# Mutating a nanobody against a MarR family regulator

A tryptophan, the only one in the target, sat in a helix at the binding site, surrounded by mostly hydrophobic residues. The target was a DNA-binding MarR family transcriptional regulator from Microbacterium, and the binder was a nanobody, with its loops CDR1, CDR2 and CDR3. All structures and outcomes here were computed, and none was checked by experiment.

Target sequence: MSTPLQQEIGRTERVLDALLTERVLEGGPFGSVTEWVAANILAIASLTTTDLQGALAVRAGDLDVTLERMSNAGLVMIDGDRVTLSASGLSALQAGRIKTSHVASRITQAITSADREATVRTLSAVRDIASRFRESGIPAK

Starting nanobody: QVQLQESGGGLVQAGGSLRLSCAVSGIISINSFSYWYRQAPGKQRELVAIIFGFGWIKYADSAKGRFTISRDNTKNTVYLQMDNLKPEDTAVYYCNAADIFGSYWGQGTQVTVSS

This is the structural model for those sequences.
């Protein structure tokens, strides 16, 4: 059975994805939240397609299609299985980050340090528990 | 604002161990991830290890088997445990964190491995 916590996490993610899509990505070269997240990861280091799939997890979807679109848009370079964020991709990411930094600052200002710290601990615990079930499976009834 | 504070660097003899810490404060996205990279004098930056919010971990070949990245959920701190240190591990080690809103950098901590 899901709890109100899991539902609140899901609702929050959907609102943030909608905000990103409608106000940050609109009019720019990234076609989806998945592309935006992939660009943020690739800004750190080039990765193989397999590693990028792992980093994106359930968000990855059809990564081959996503990477082809990003490559055609000039956002990434693909050499064999290695994916690299292009200079144009980095510029586009930085432009979007100006907008996302405003949102992040506003959220930080609205939340006390104690609440933020408790939320971090809670979300980390949820991730840890979920990861263990992903590794070992969920028991049958 | 997200803040990163590295600690744990220093001088150690070859074969020794160090644990680097990176205290992360600020807003946490469910898609956040953390990583360590290093830069030795006259060399390009090298990614050392990444830990993603879902627990997926990737190591550079130079780090495999010797270094361990981890996260302490109660302290919002990312660690890099470095064992069997070699002189070629001498570098400034940087901690970074990223989420869908941006990426954030630490100041770096010097690791020096003497023979």
């Amino acid at each position: 059975m899901s709890t109100p916590l899991q539902q609140e996490i899901g609702r929050t993610e959907r609102v943030l994805d909608a905000l990103l899509t409608e106000r940050v990505l609109e009019g720019g070269p990234f076609g989806s939240v998945t592309e935006w997240v992939a660009a943020n990861i690739l800004a750190i280091a080039s990765l193989t397609t397999t590693d990028l799939q792992g980093a994106l997890a359930v968000r990855a979807g059809d990564l081959d299609v996503t990477l082809e679109r990003m490559s055609n848009a000039g956002l990434v370079m693909i050499d064999g299985d290695r994916v690299t964020l292009s200079a144009s991709g980095l510029s586009a990411l930085q432009a979007g980050r100006i907008k996302t930094s405003h949102v992040a600052s506003r959220i930080t200002q609205a939340i006390t340090s104690a609440d933020r710290e408790a939320t971090v601990r809670t979300l980390s615990a949820v991730r840890d528990i979920a990861s263990r079930f992903r590794e070992s499976g969920i028991p049958a009834k | 604002q997200v803040q990163l504070q590295e600690s744990g660097g220093g001088l150690v003899q070859a074969g020794g161990s160090l644990r680097l810490s990176c205290a992360v404060s600020g807003i946490i996205s469910i898609n956040s991830f953390s990583y360590w990279y290093r830069q030795a004098p006259g060399k390009q930056r090298e990614l050392v290890a990444i830990i993603f919010g879902f627990g997926w971990i990737k190591y550079a070949d130079s780090a495999k088997g010797r270094f361990t990245i981890s996260r302490d959920n109660t302290k919002n701190t990312v660690y890099l445990q470095m064992d069997n240190l070699k002189p070629e591990d001498t570098a400034v080690y940087y901690c970074n964190a990223a989420d869908i809103f941006g990426s954030y950098w630490g100041q770096g901590t010097q690791v020096t491995v003497s023979s």

Residues are numbered sequentially along each chain, not by an antibody scheme. Each candidate was made from the current lead, initially the starting nanobody, and every mutation was in the binder.

Candidate 1 changed Phe52 to Val and Phe101 to Ser. Phe52, in CDR2, had rested against target Ile41 and Ala55. Phe101, in CDR3, had sat among target Leu16, Thr100, Val103 and Ala104, with a backbone hydrogen bond to Thr100. Predicted binding was weaker, and the current lead stayed. The model could not place this candidate reliably, perhaps because losing two rings removed too much hydrophobic surface.

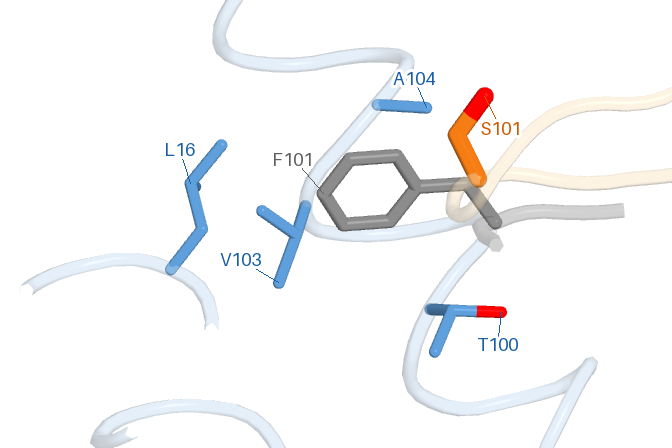
Phe101 to Ser, overlaid on the earlier pose, with the old side chain gray, the new one orange, and target Leu16, Thr100, Val103 and Ala104 blue. Only one of the repeated predictions is pictured each time, with dashes for its possible hydrogen bonds; the discussion ignores those that don't recur across predictions.

Candidate 2 paired Phe101 to Ser with Tyr35 to Glu, in CDR1, where the tyrosine had touched target Ile44. It scored below the current lead and was dropped. Again no dependable binding arrangement emerged. The shared serine was a natural suspect, although a charge beside isoleucine could also have been costly.

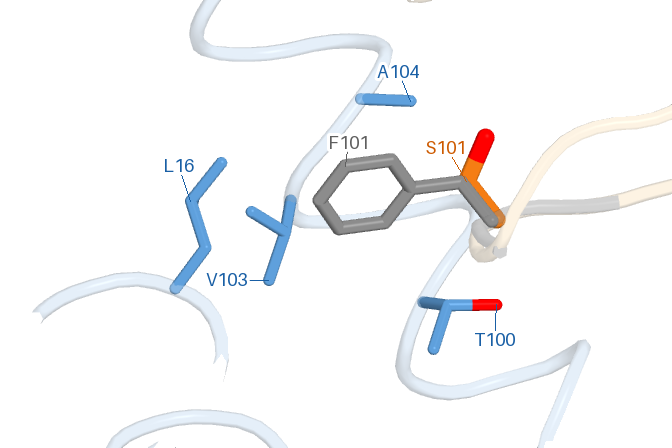
Phe101 to Ser, overlaid on the earlier pose beside target Leu16, Thr100, Val103 and Ala104.

Candidate 3 changed only Phe101 to Trp, in that same pocket around target Leu16. It came out ahead in the prediction and became the current lead. Trp101 kept the backbone hydrogen bond and lay against target Leu16, Leu19, Thr100 and Val103. Binder Ile100 also settled against target Trp36 and Val37, and the backbone of binder Asn73 bonded to target Ser124. The larger ring probably filled the hydrophobic pocket more completely.

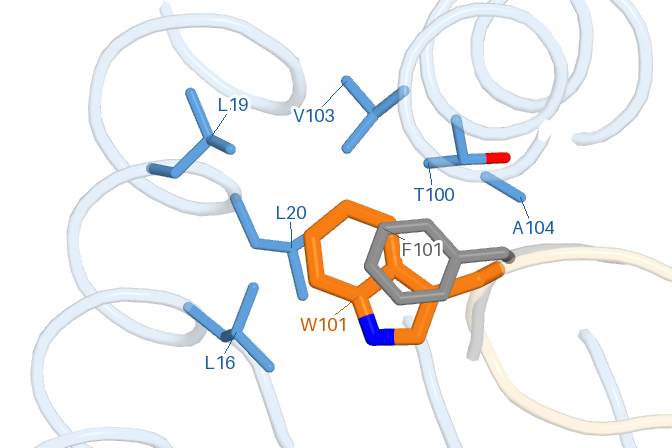
Phe101 to Trp among target Leu16, Leu19, Leu20, Thr100, Val103 and Ala104.

Candidate 4 combined Gly26 to Ile, Phe33 to Ile and Phe54 to Tyr. On the target, Gly26 had grazed Arg116 and Val120, Phe33 had covered Ile41 and Ile44, and Phe54 had met Ala57. Predicted binding was essentially unchanged, and none was kept. Ile26 only brushed target Arg116, while Ile33 and Tyr54 retained their predecessors' partners. Position 33 apparently could do its job without an aromatic ring.

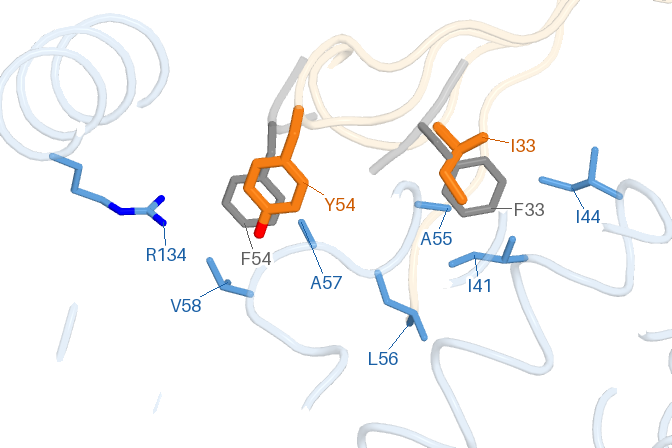
Phe54 to Tyr and Phe33 to Ile, with target residues including Ile41, Ile44 and Ala57.

Candidate 5 carried Phe52 to Tyr, Trp56 to Leu and Ile100 to Ser. Phe52 had touched target Ile41 and Ala55, and Trp56, in CDR2, had spanned target Asp51, Gly54 and Ala55. Ile100, in CDR3, had contacted target Trp36 and Val37. The candidate scored level with the current lead, which stayed. Tyr52 added target Leu47, Leu56 retained only Ala55, and Ser100 kept just a backbone hydrogen bond to Trp36. Gains and losses may have cancelled.

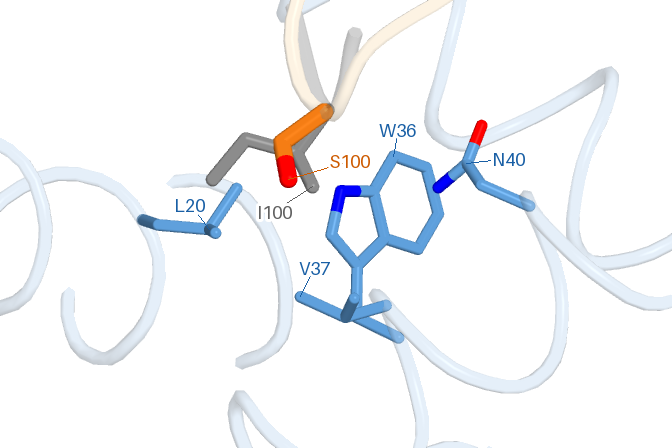
Ile100 to Ser near target Leu20, Trp36, Val37 and Asn40.

Candidate 6 changed Phe52 to Ala and Trp56 to Tyr, replacing the rings that had covered target Ile41, Asp51, Gly54 and Ala55. By the model it was less likely to bind, and it was set aside. Ala52 scarcely reached target Ala55, while Tyr56 kept the tryptophan's partners and hydrogen-bonded to target Asp51. Shrinking two nearby rings together may have left CDR2 too loosely packed.

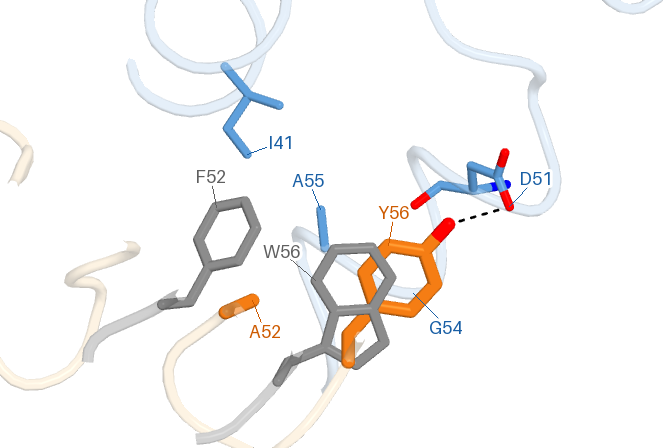
Trp56 to Tyr and Phe52 to Ala beside target Ile41, Asp51, Gly54 and Ala55.

Candidate 7 changed Ile100 to Gly, removing the side chain that had leaned on target Trp36 and Val37. The prediction hardly moved, and the current lead was retained. Gly100 still made the backbone hydrogen bond to target Trp36, suggesting that the main chain mattered more here than the side chain.

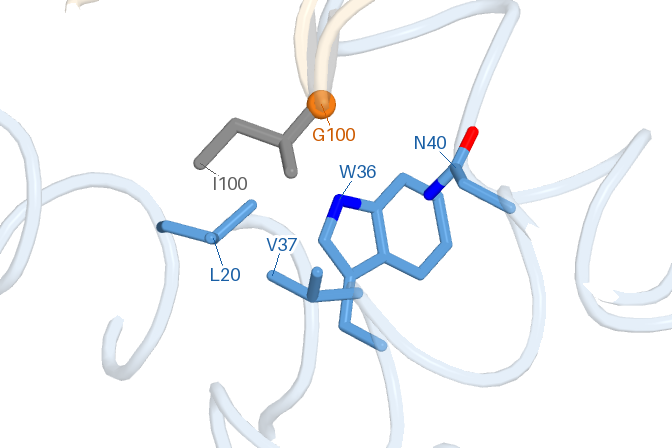
Ile100 to Gly near target Leu20, Trp36, Val37 and Asn40.

Candidate 8 changed Tyr35 to Phe, taking the hydroxyl off the ring beside target Ile44. It was expected to bind about as well as the current lead and was not adopted. Phe35 still met Ile44, so the hydroxyl seemed dispensable. Elsewhere, binder Tyr37 hydrogen-bonded to the backbone of target Ile44 and binder Ser103 to target Arg97, while binder Phe54 left target Ala57.

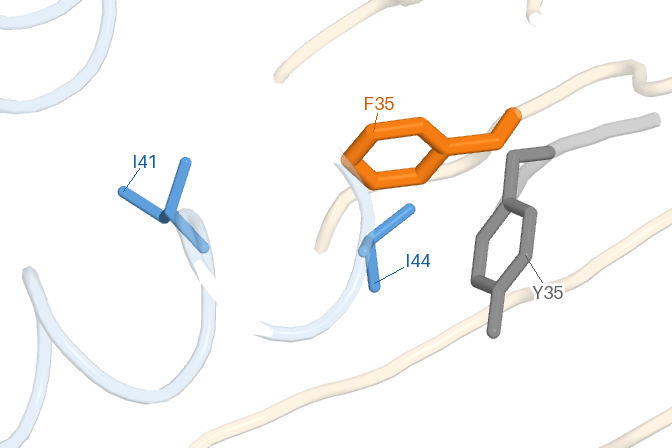
Tyr35 to Phe beside target Ile41 and Ile44.

Candidate 9 made Phe52 to Tyr alone, adding a hydroxyl to the ring against target Ile41 and Ala55. It came out about even in the prediction, leaving the current lead in place. Tyr52 held Ala55 but not Ile41. Binder Trp56 gained target Leu47, while binder Phe54 and Trp101 lost target Ala57 and Leu19, respectively. These shifts seemed to have little net effect.

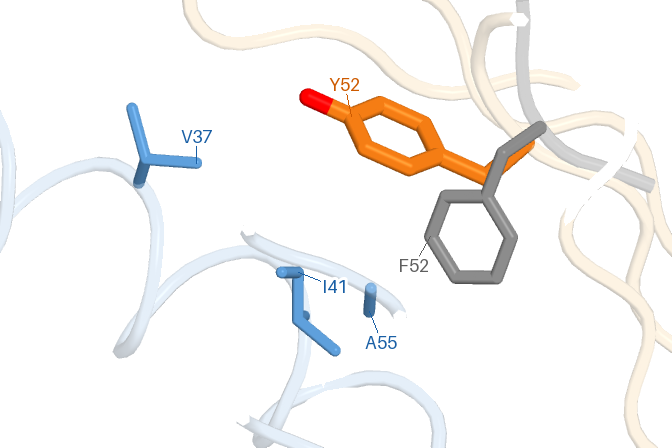
Phe52 to Tyr near target Val37, Ile41 and Ala55.

Candidate 10 removed the same ring from target Ile41 and Ala55 by changing Phe52 to Ala. Predicted binding was similar, and the mutation was not kept. Ala52 had no lasting target contact, so the ring appeared to contribute little. The setback in candidate 6 therefore seemed to come from Tyr56 or from the pairing of the two mutations.

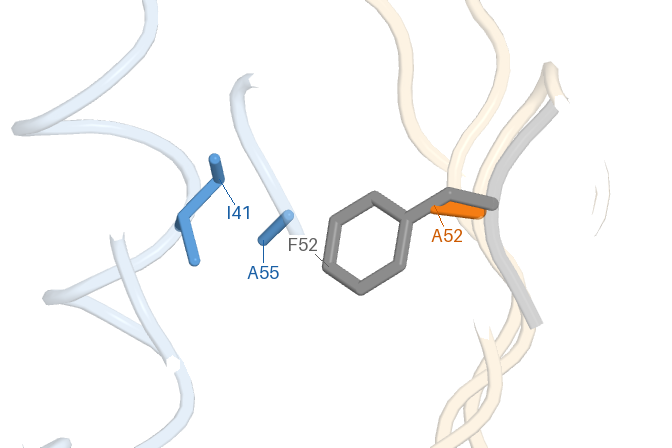
Phe52 to Ala beside target Ile41 and Ala55.

Candidate 11 combined Lys58 to Arg, Asp99 to Gln and Trp101 to His. Lys58, in CDR2, had formed a salt bridge with target Asp51, Asp99 had skimmed target Asn40, and Trp101 had occupied the target's Leu16 pocket. The candidate scored far below the current lead and was discarded. No trustworthy complex was modelled. The smaller, more polar histidine plausibly suited the pocket poorly, though its effect was not isolated.

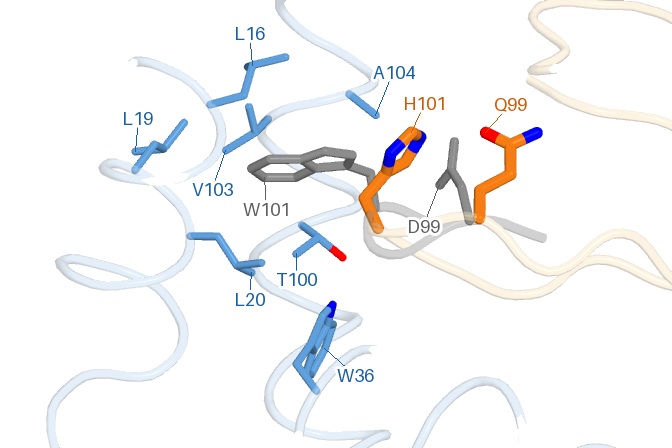
Trp101 to His and Asp99 to Gln, with target residues including Leu16, Leu19, Trp36 and Thr100.

Candidate 12 carried Ile27 to Lys, Phe54 to Trp and Trp101 to Leu. Ile27, in CDR1, had lain against target Arg116 and Val120, Phe54 against target Ala57, and Trp101 in its pocket. It was expected to be a much weaker binder, and the current lead stood. The model again found no convincing placement. Hydrophobicity without a broad ring may have been insufficient at position 101, but a lysine near target Arg116 or extra bulk at 54 could also have contributed.

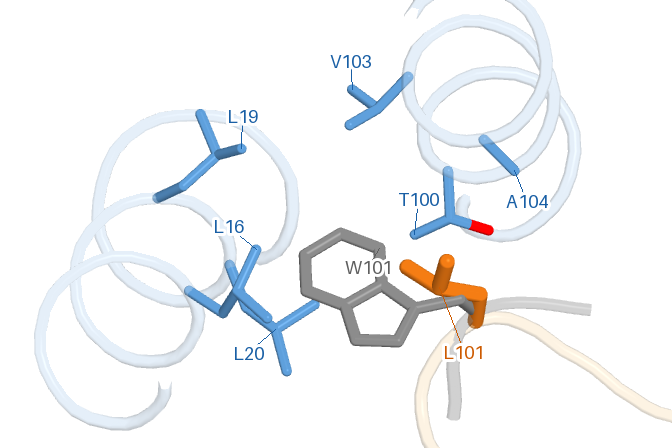
Trp101 to Leu among target Leu16, Leu19, Leu20, Thr100, Val103 and Ala104.

Candidate 13 changed Phe54 to Asn and Ile100 to Pro. Phe54 had touched target Ala57, and Ile100 target Trp36 and Val37. Predicted binding was stronger, making this the current lead. Asn54 stayed against Ala57 and hydrogen-bonded to the backbone of target Gly54. Pro100 preserved the backbone bond to Trp36, and binder Trp56 reached target Thr50. The new polar bond, a CDR3 stiffened by proline, or both could have explained the gain.

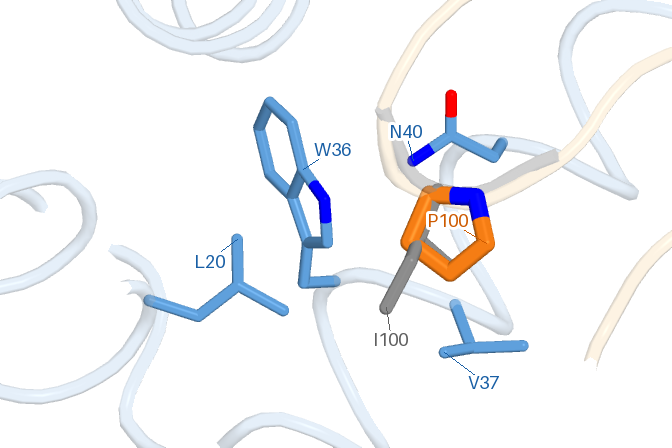
Ile100 to Pro near target Leu20, Trp36, Val37 and Asn40.

Candidate 14 changed Asn54 to Tyr and Pro100 to Trp, replacing the residues bonded to target Gly54 and Trp36. It came out behind in the prediction and was dropped. Tyr54 made no persistent contact. Trp100 touched target Val37, and its backbone bonded to target Thr100 instead of Trp36. Losing either of the earlier hydrogen bonds might have outweighed the new contacts.

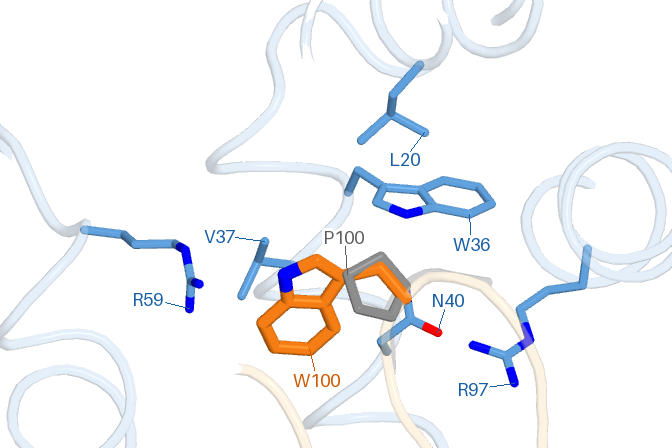
Pro100 to Trp, with target residues including Trp36, Val37, Asn40 and Arg97.

Candidate 15 changed only Lys58 to Ile. The lysine had lain along target Leu47 and Asp51, forming a salt bridge with the latter. By the model this candidate was more likely to bind, and it became the current lead. Ile58 touched both residues without the charge pair, while binder Trp56 gained a hydrogen bond to target Asp51 and binder Ile27 met target Val120. Exposed salt bridges often repay little of the cost of shedding water, so a compact hydrophobic side chain may have been the better fit.

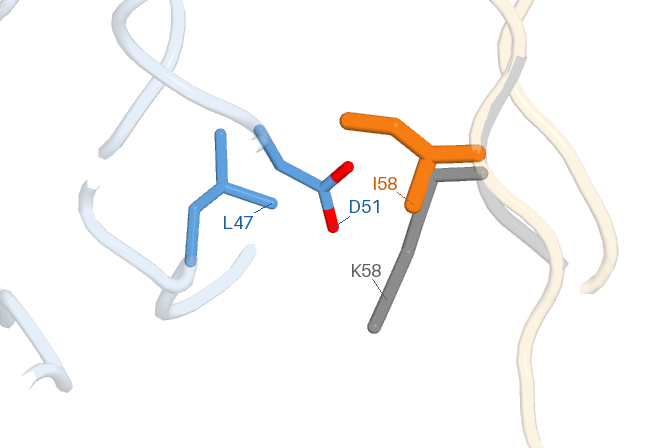
Lys58 to Ile beside target Leu47 and Asp51.

Candidate 16 combined Asn31 to Asp, Ile58 to Glu and Asp99 to Asn. Asn31 and Asp99 had only grazed target Glu13 and Asn40, respectively, whereas Ile58 had rested on target Leu47 and Asp51. Predicted binding was far weaker, and the current lead stayed. Glu58 still touched Leu47 but put a negative charge close to Asp51. Asp31 had no stable contact, and Asn99 remained marginal. Repulsion at position 58 was the likeliest cause, though it was not tested alone.

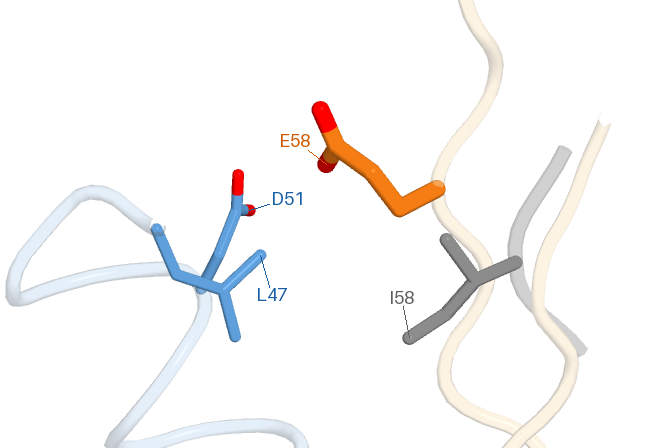
Ile58 to Glu beside target Leu47 and Asp51.

Candidate 17 carried Trp56 to Tyr, Ala98 to Phe and Ser103 to Val. Trp56 had covered target Thr50, Asp51, Gly54 and Ala55, hydrogen-bonding to Asp51. In CDR3, Ala98 had lacked a regular partner and Ser103 had just brushed target Arg97. The candidate scored above the current lead and replaced it. Tyr56 kept a hydrogen bond to Asp51, Phe98 reached target Val37 and Asn40, and binder Val103 pressed against Arg97. Binder Asn31 and Ile50 gained target Val37 and Ile44, respectively, although Trp101 lost its backbone bond to target Thr100. Since Tyr56 had brought no evident benefit in candidate 6, the added CDR3 packing was a plausible but unproven explanation.

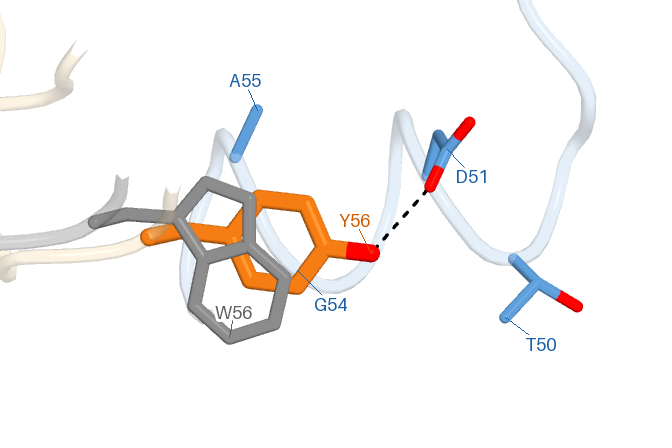
Trp56 to Tyr beside target Thr50, Asp51, Gly54 and Ala55.

Candidate 17 was the best design overall and was expected to be a far stronger binder than the start. It carried Phe54 to Asn, Trp56 to Tyr, Lys58 to Ile, Ala98 to Phe, Ile100 to Pro, Phe101 to Trp and Ser103 to Val, and its interface was modelled with confidence.

Final nanobody: QVQLQESGGGLVQAGGSLRLSCAVSGIISINSFSYWYRQAPGKQRELVAIIFGNGYIIYADSAKGRFTISRDNTKNTVYLQMDNLKPEDTAVYYCNAFDPWGVYWGQGTQVTVSS

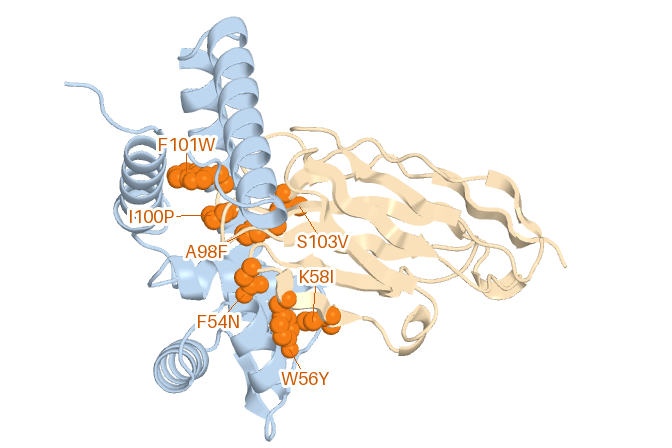
The whole final complex, with the target pale blue, the binder pale orange and the side chains that differ from the start as orange spheres.

Against this target, the predictions favored a large aromatic residue at binder position 101, with tryptophan the best tried, in the pocket lined by target Leu16, Leu19, Thr100 and Val103. They also favored hydrophobic isoleucine at binder position 58, against target Leu47 and Asp51. Both preferences rested on single mutations. With less certainty, they favored asparagine at 54 to bond with the backbone of target Gly54, a ring at 56 able to hydrogen-bond to target Asp51, and hydrophobic side chains at 98 and 103. Binder position 100 tolerated varied residues, including proline, when its backbone bond to target Trp36 survived. Positions 33 and 35 supplied hydrophobic cover for target Ile44, while 52 was forgiving. The predictions went against combinations that put a smaller residue at 101, glutamate at 35 or 58, or bulky rings at 54 and 100 together.